# Designing a minibinder for a pyridoxamine 5'-phosphate oxidase domain protein

How does a small helical protein hold a surface where oily side chains lie among charges and hydrogen-bonding groups? Burying the first is favorable, but burying the others costs them their water. That is the problem posed by our target, a pyridoxamine 5'-phosphate oxidase N-terminal domain-containing protein from Actinomycetes.

Target sequence: MSANLTTVNPPARAFDQRIRDTLDRLEHDVDAWFATADPAGLPYLVPLSFLWDGQALLVSTARTNPTARFLEATGKVRVALGPTRDVVLIDAEVREVIPAAEIPAEVGDAFAVKAGFDPRKQRGAYPYFRIVPLQVQAWREANELAGRDLMIDGKWLSAPDTDRSPAAG

Starting binder, 82 residues: DSDEEIEALFEEISRMFPNFDEAAVRRLAEKLADDSFDLAALEDLLRNDPELRPQAADLSDEEIQIAFILAKQALREVRARQ

The predicted pose of the binder on its target:
Amino acid sequence: MSANLTTVNPPARAFDQRIRDTLDRLEHDVDAWFATADPAGLPYLVPLSFLWDGQALLVSTARTNPTARFLEATGKVRVALGPTRDVVLIDAEVREVIPAAEIPAEVGDAFAVKAGFDPRKQRGAYPYFRIVPLQVQAWREANELAGRDLMIDGKWLSAPDTDRSPAAG
Amino acid sequence: DSDEEIEALFEEISRMFPNFDEAAVRRLAEKLADDSFDLAALEDLLRNDPELRPQAADLSDEEIQIAFILAKQALREVRARQ
Repeated sequence: MSANLTTVNPPARAFDQRIRDTLDRLEHDVDAWFATADPAGLPYLVPLSFLWDGQALLVSTARTNPTARFLEATGKVRVALGPTRDVVLIDAEVREVIPAAEIPAEVGDAFAVKAGFDPRKQRGAYPYFRIVPLQVQAWREANELAGRDLMIDGKWLSAPDTDRSPAAG
Repeated sequence: DSDEEIEALFEEISRMFPNFDEAAVRRLAEKLADDSFDLAALEDLLRNDPELRPQAADLSDEEIQIAFILAKQALREVRARQ
């Protein structure tokens, strides 16, 4: 809804722009919400800092923390970035749990720069969890609910043949 | 402006830890404004410093990491306005 009586809501972004904006968010956002559940299905939600490596989100937290225990127990996680009118929602699975001593140096360095802390230097065990997206949805205003699916079955979708949204630029 | 950064962190940390005394909050704000002060340093300070350890005794490791994330987020937001 426009906040100005003389303006209209922006047009929906073109499909390719939605993918580019989503990848840009993954590259530049430092923190996201990570929702896990215990084995009985009780939900748990915390913020974590992450590194996007081009295919997956890398996070780290102490192995004894509830989030780490639930990631290891269920292998399932949902991730939310951004506000509800500019959101990226990701269904994902834990593909790897990497002890801090075993992370390749380049990846550990990139994580430390992006996240602002270095799991390799923590006193306790801070493994890296590599979280691979399976489904990605994104939208801004309600006119983007159509076309909100950007990834299904771990594969980024292609733009529809008839996408003619010129204001998406 | 490091003064604006420290003030923003002081306000954020005061809300996170209302039972910490003002000197503890100011000390944490000054340290967290420094990019070299990382999560391991925060954990060490809260677990081992004679003045801070008693005030942080009931914090879990996950709560400490969340506090670090929120403090650094507040710092990034202030820096984006500068």

All structures and outcomes here are unverified predictions from a structural model, not measurements. Each variant is made from, and compared with, the best design so far, the baseline. Changes always refer to binder residues.

## 1. Q65T and F68N

What do Q65T and F68N together do to affinity?

Prediction: Affinity falls sharply.

In helix 5, Q65 hydrogen-bonds to target T61 and the backbone of S60, while F68 rests against target G116. Shorter, polar replacements may reach neither site, but the variant has no reliable pose to inspect, and we cannot divide the blame.

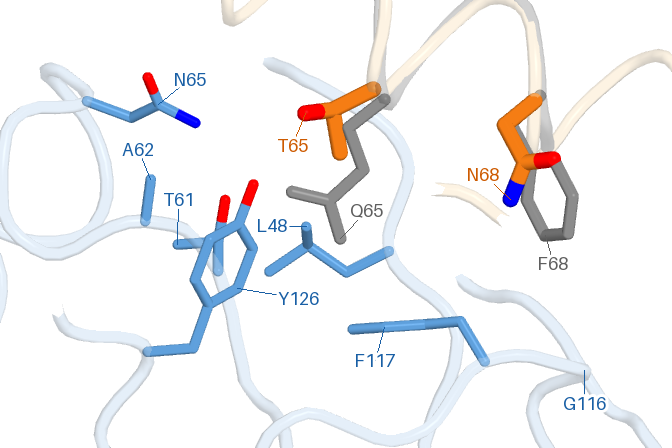
Q65T and F68N near target T61, G116 and F117, with old side chains gray, new ones orange and target residues blue. These views use one predicted model apiece and draw its polar contacts as dashes; a bond that most other predictions lack is treated as absent in the text.

## 2. A40E and Q65M

Would A40E with Q65M be a step backward?

Prediction: Yes, binding worsens.

In helix 3, A40 lies against target Q122 and makes a backbone hydrogen bond to it; glutamate only grazes K121 and Q122. Methionine at 65 touches target T61 and F117 but lacks glutamine's hydrogen bonds. Binder L39 also leaves target Q122 and Y126. Either change could be responsible.

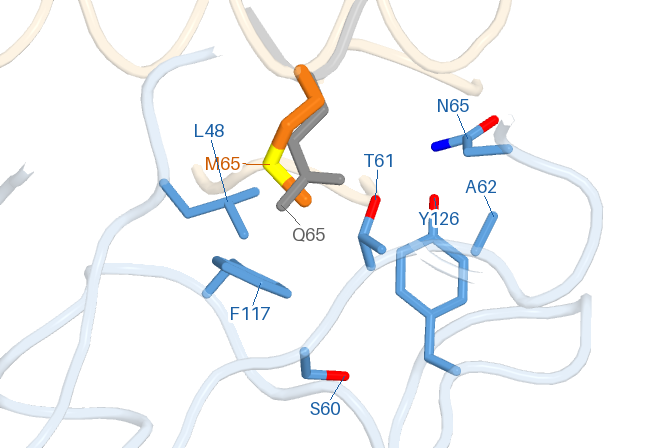
Q65M near target S60, T61 and F117.

## 3. E62K

Does E62K damage binding?

Prediction: It does; binding suffers badly.

E62, in helix 5, hydrogen-bonds to target Y44, T67 and N65 and nestles against P66. Lysine's side chain cannot accept hydrogen bonds as a carboxylate does, a likely cause, although no dependable pose emerges.

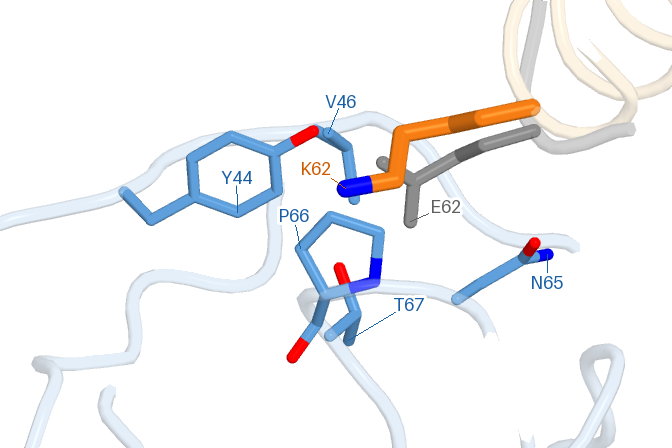
E62K laid onto the baseline's pose, beside target Y44, N65, P66 and T67.

## 4. L9I

Is binding better after L9I, or not?

Prediction: Better, yes.

Neither side chain at this helix 1 position keeps contact with the target. Elsewhere, binder D44 gains a salt bridge to target R123. A shift in the binder's internal packing is possible, but the contacts give no direct explanation. L9I joins the baseline.

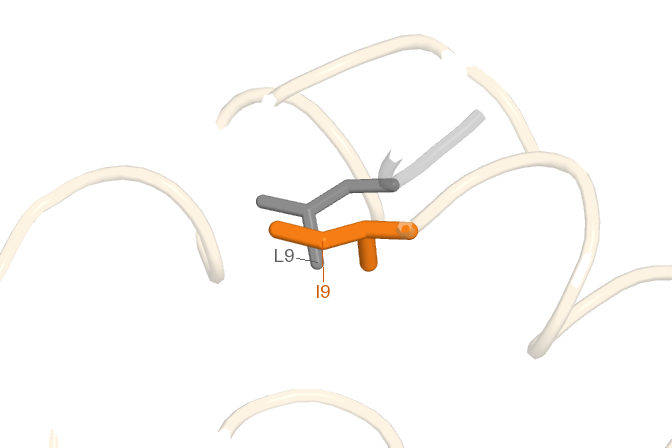
L9I, with no target residue close enough to draw.

## 5. A24G

Would A24G hurt the binder's grip?

Prediction: No, binding should hold steady.

Position 24, in helix 2, makes no lasting target contact either way. Binder A40 stops packing against target Q122 and the new salt bridge disappears, suggesting that neither is decisive alone. The baseline keeps alanine.

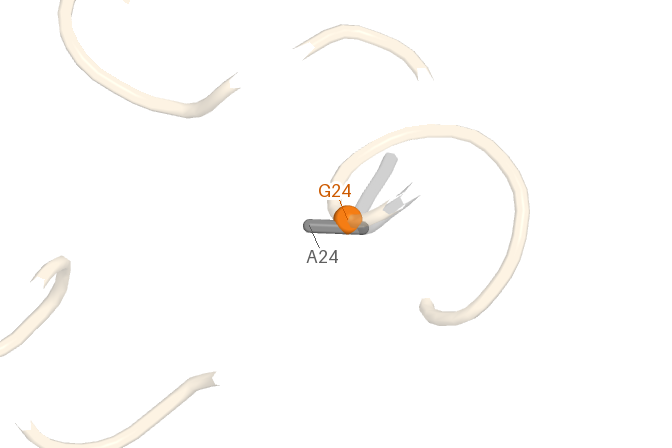
A24G, with no target residue within drawing range.

## 6. A40S and F68W

Would you expect A40S with F68W to help engage the target?

Prediction: No, they should hinder engagement.

F68 now lies against both target G116 and F117, whereas tryptophan merely brushes A115 and G116, perhaps because its larger ring fits poorly. Serine at 40 loses the backbone bond to target Q122, so we cannot blame the ring alone.

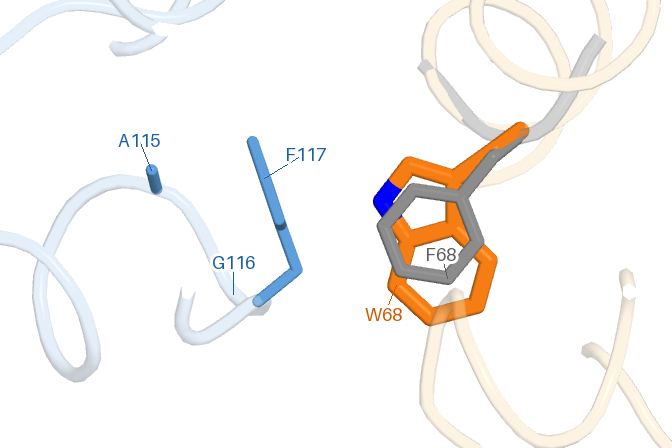
F68W beside target A115, G116 and F117.

## 7. N48Q and I66V

How do N48Q and I66V affect affinity?

Prediction: There is no discernible effect.

Position 48, in helix 3, skims target R123 with either amide. In helix 5, valine keeps isoleucine's nonpolar contacts with target V46 and P47, so one fewer carbon seems tolerable. Neither change is kept.

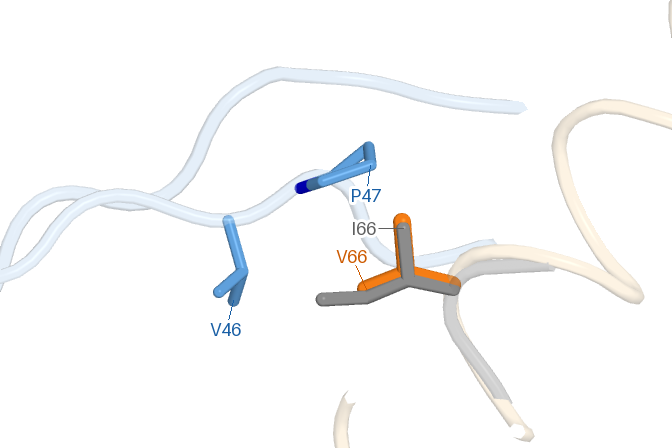
I66V beside target V46 and P47.

## 8. D61N

Would D61N set this binder back?

Prediction: No, it is more like standing still.

D61, in helix 5, only grazes target T64 and N65, and asparagine still grazes N65. Though next door to binder E62, this charge appears dispensable. The baseline stays as it is.

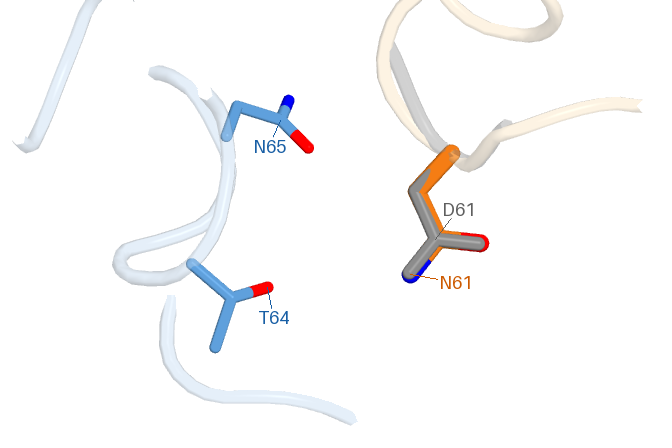
D61N beside target T64 and N65.

## 9. R76M

Is R76M harmful to binding?

Prediction: It is; binding suffers greatly.

R76, in helix 5, lies against target V30 and forms a salt bridge with D31. Methionine preserves the nonpolar contact but has no charge. Binder Q73 picks up a hydrogen bond to target D31, apparently a poor substitute for the ion pair.

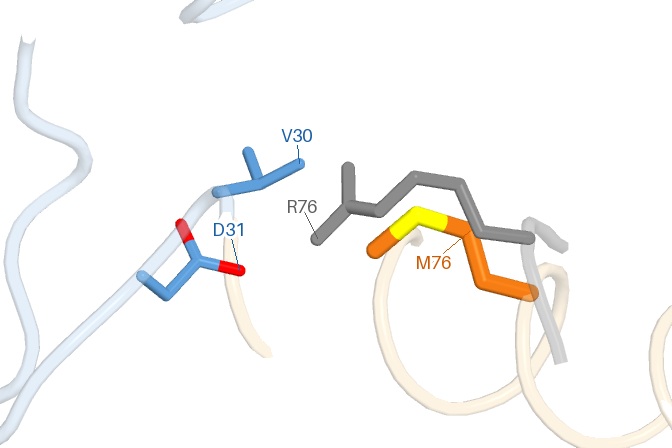
R76M beside target V30 and D31.

## 10. E62Y

Does binding come out better after E62Y, or not?

Prediction: It does not. It is much worse.

Tyrosine still touches target N65 and P66, but all of glutamate's hydrogen bonds vanish. Taken with E62K, this suggests that the site wants a compact acceptor for the hydroxyls of target Y44 and T67.

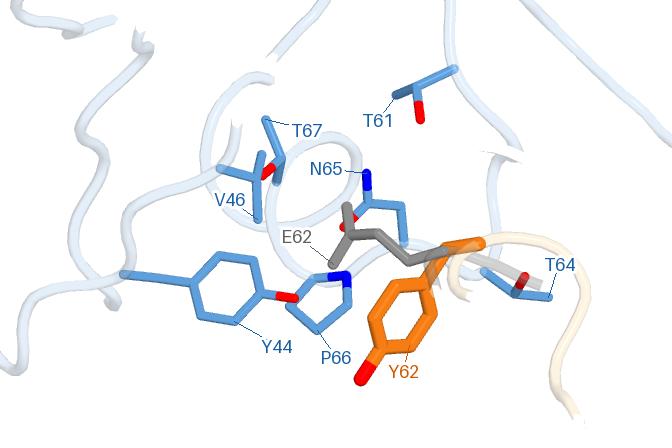
E62Y among target Y44, N65, P66 and T67.

## 11. F68T

Would F68T loosen the binder's hold?

Prediction: Yes, it would weaken binding severely.

Threonine keeps no steady target contact, and binder L39 loses target F117, Q122 and Y126. New contacts from binder E43, R47 and K72 do not compensate. Glycine leaves the target's backbone exposed at G116, and phenylalanine's flat ring probably covers it while supporting the packing nearby.

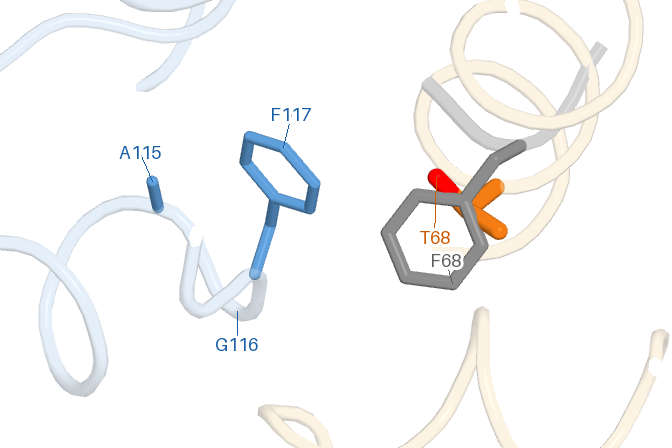
F68T beside target A115, G116 and F117.

## 12. I69L

Should I69L help the binder engage?

Prediction: No, it should get in the way.

In helix 5, both isomers sit against target D31, P47 and L48, so the local contacts do not explain the loss. Binder D44's salt bridge goes, but A24G tolerates that. Perhaps isoleucine's branching near the backbone fits more snugly.

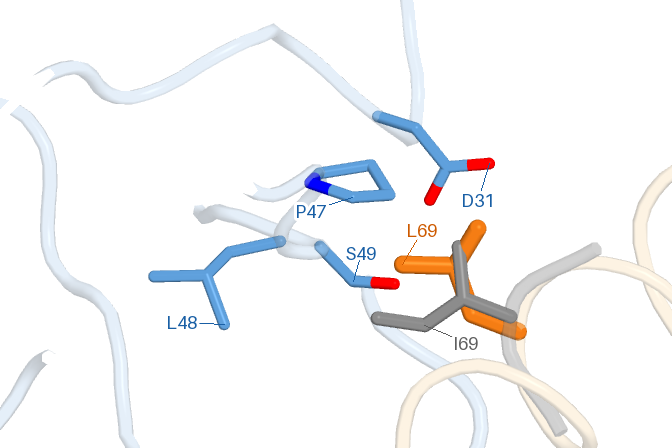
I69L among target D31, P47, L48 and S49.

## 13. D38T and L39G

What happens to affinity with D38T and L39G?

Prediction: Affinity drops steeply.

Loop position 38 touches the target only lightly with either residue. L39, in helix 3, packs against target F117, Q122 and Y126; glycine offers no side chain, and neighboring A40 loses Q122 too. The missing leucine is the likelier cause, though it is not tested alone.

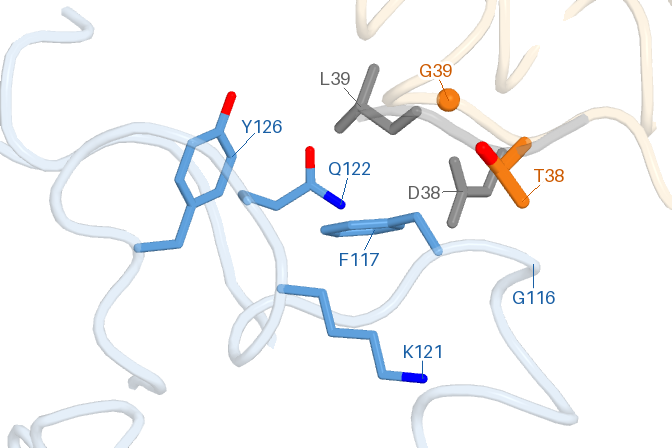
L39G and D38T near target G116, F117, Q122 and Y126.

## 14. A40T and Q65N

Would A40T with Q65N be a step backward?

Prediction: Yes, binding worsens greatly.

Threonine hydrogen-bonds to target Q122, but alanine's packing and backbone bond are gone. Asparagine, one carbon shorter than glutamine, bonds to the target's N65 instead of S60 and T61. Binder L39 and F68 also shed contacts. Reach may matter at 65, but the two changes are confounded.

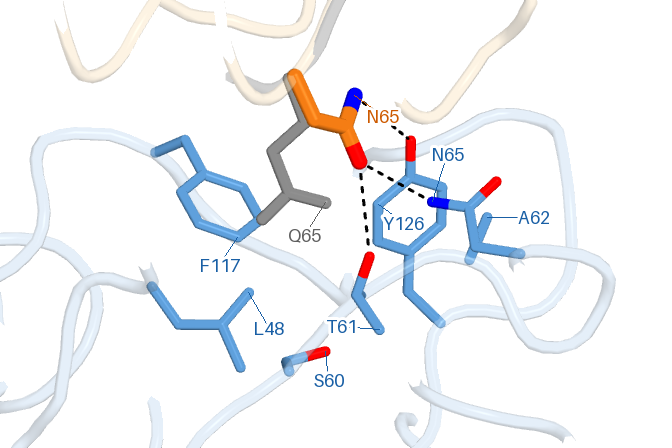
Q65N near target S60, T61 and N65.

## 15. I69M

Does I69M damage binding?

Prediction: It does, and heavily.

Methionine keeps target P47 and L48 but loses D31. It is also flexible and so costlier to hold still. Along with I69L, this suggests that position 69 needs a particular shape as well as an oily surface.

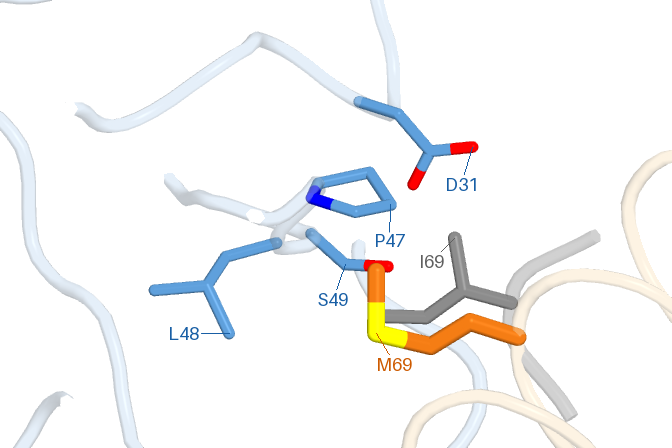
I69M among target D31, P47, L48 and S49.

## 16. A40L and L59V

Is binding better after A40L and L59V, or not?

Prediction: Yes, it is better.

Leucine retains the backbone bond to target Q122 and shifts its packing to R123, plausibly along arginine's hydrocarbon stem. Loop position 59 has no lasting target contact before or after. The chemistry points to L40, but neither change is isolated. Both join the baseline.

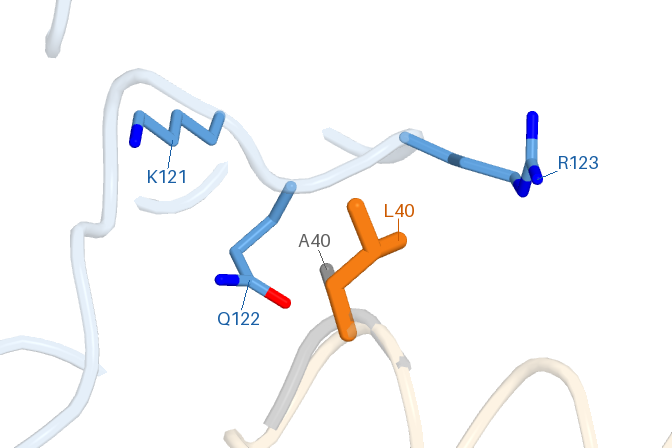
A40L beside target K121, Q122 and R123.

## 17. E43I and I69H

Would E43I with I69H hurt the binder's grip?

Prediction: Yes, it would weaken binding drastically.

In helix 3, isoleucine cannot make E43's hydrogen bond to target Y126, and binder L39 loses that ring too. Histidine at 69 keeps target L48, reaches F117 and hydrogen-bonds to S49, but gives up D31 and P47. Both changes may contribute.

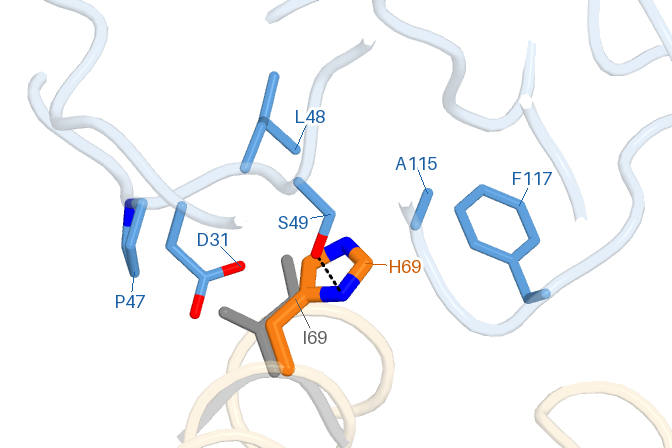
I69H among target D31, P47, L48, S49 and F117.

## What does this target want?

The best design is variant 16, carrying L9I, A40L and L59V. It has a confidently modelled interface and is predicted to bind far better than the start.

Final binder: DSDEEIEAIFEEISRMFPNFDEAAVRRLAEKLADDSFDLLALEDLLRNDPELRPQAADVSDEEIQIAFILAKQALREVRARQ

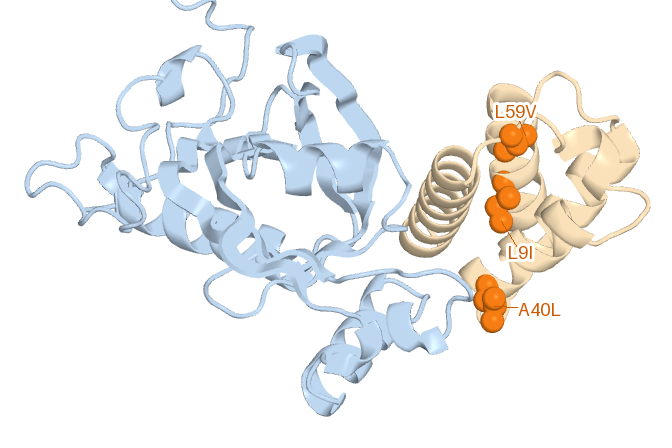
The final complex, with the target pale blue, the binder pale orange and side chains that differ from the start as orange spheres.

On helix 5, the predictions favor glutamate at 62 for target Y44 and T67, phenylalanine at 68 against G116 and F117, isoleucine at 69 over P47 and L48, and arginine at 76 opposite D31. Single changes support each of these. Paired changes suggest glutamine at 65 for target S60 and T61, and either isoleucine or valine at 66 for V46 and P47.

On helix 3, again from paired changes, they favor leucine at 39 against target F117 and Y126, leucine at 40 along R123, and glutamate at 43 to bond with Y126. Binder D44's salt bridge to target R123 seems optional.

The predictions argue against trading the hydrogen bonds at 62 or the charge at 76 for packing alone, shrinking the side chains at 39 or 68, and treating oily residues as interchangeable at 69.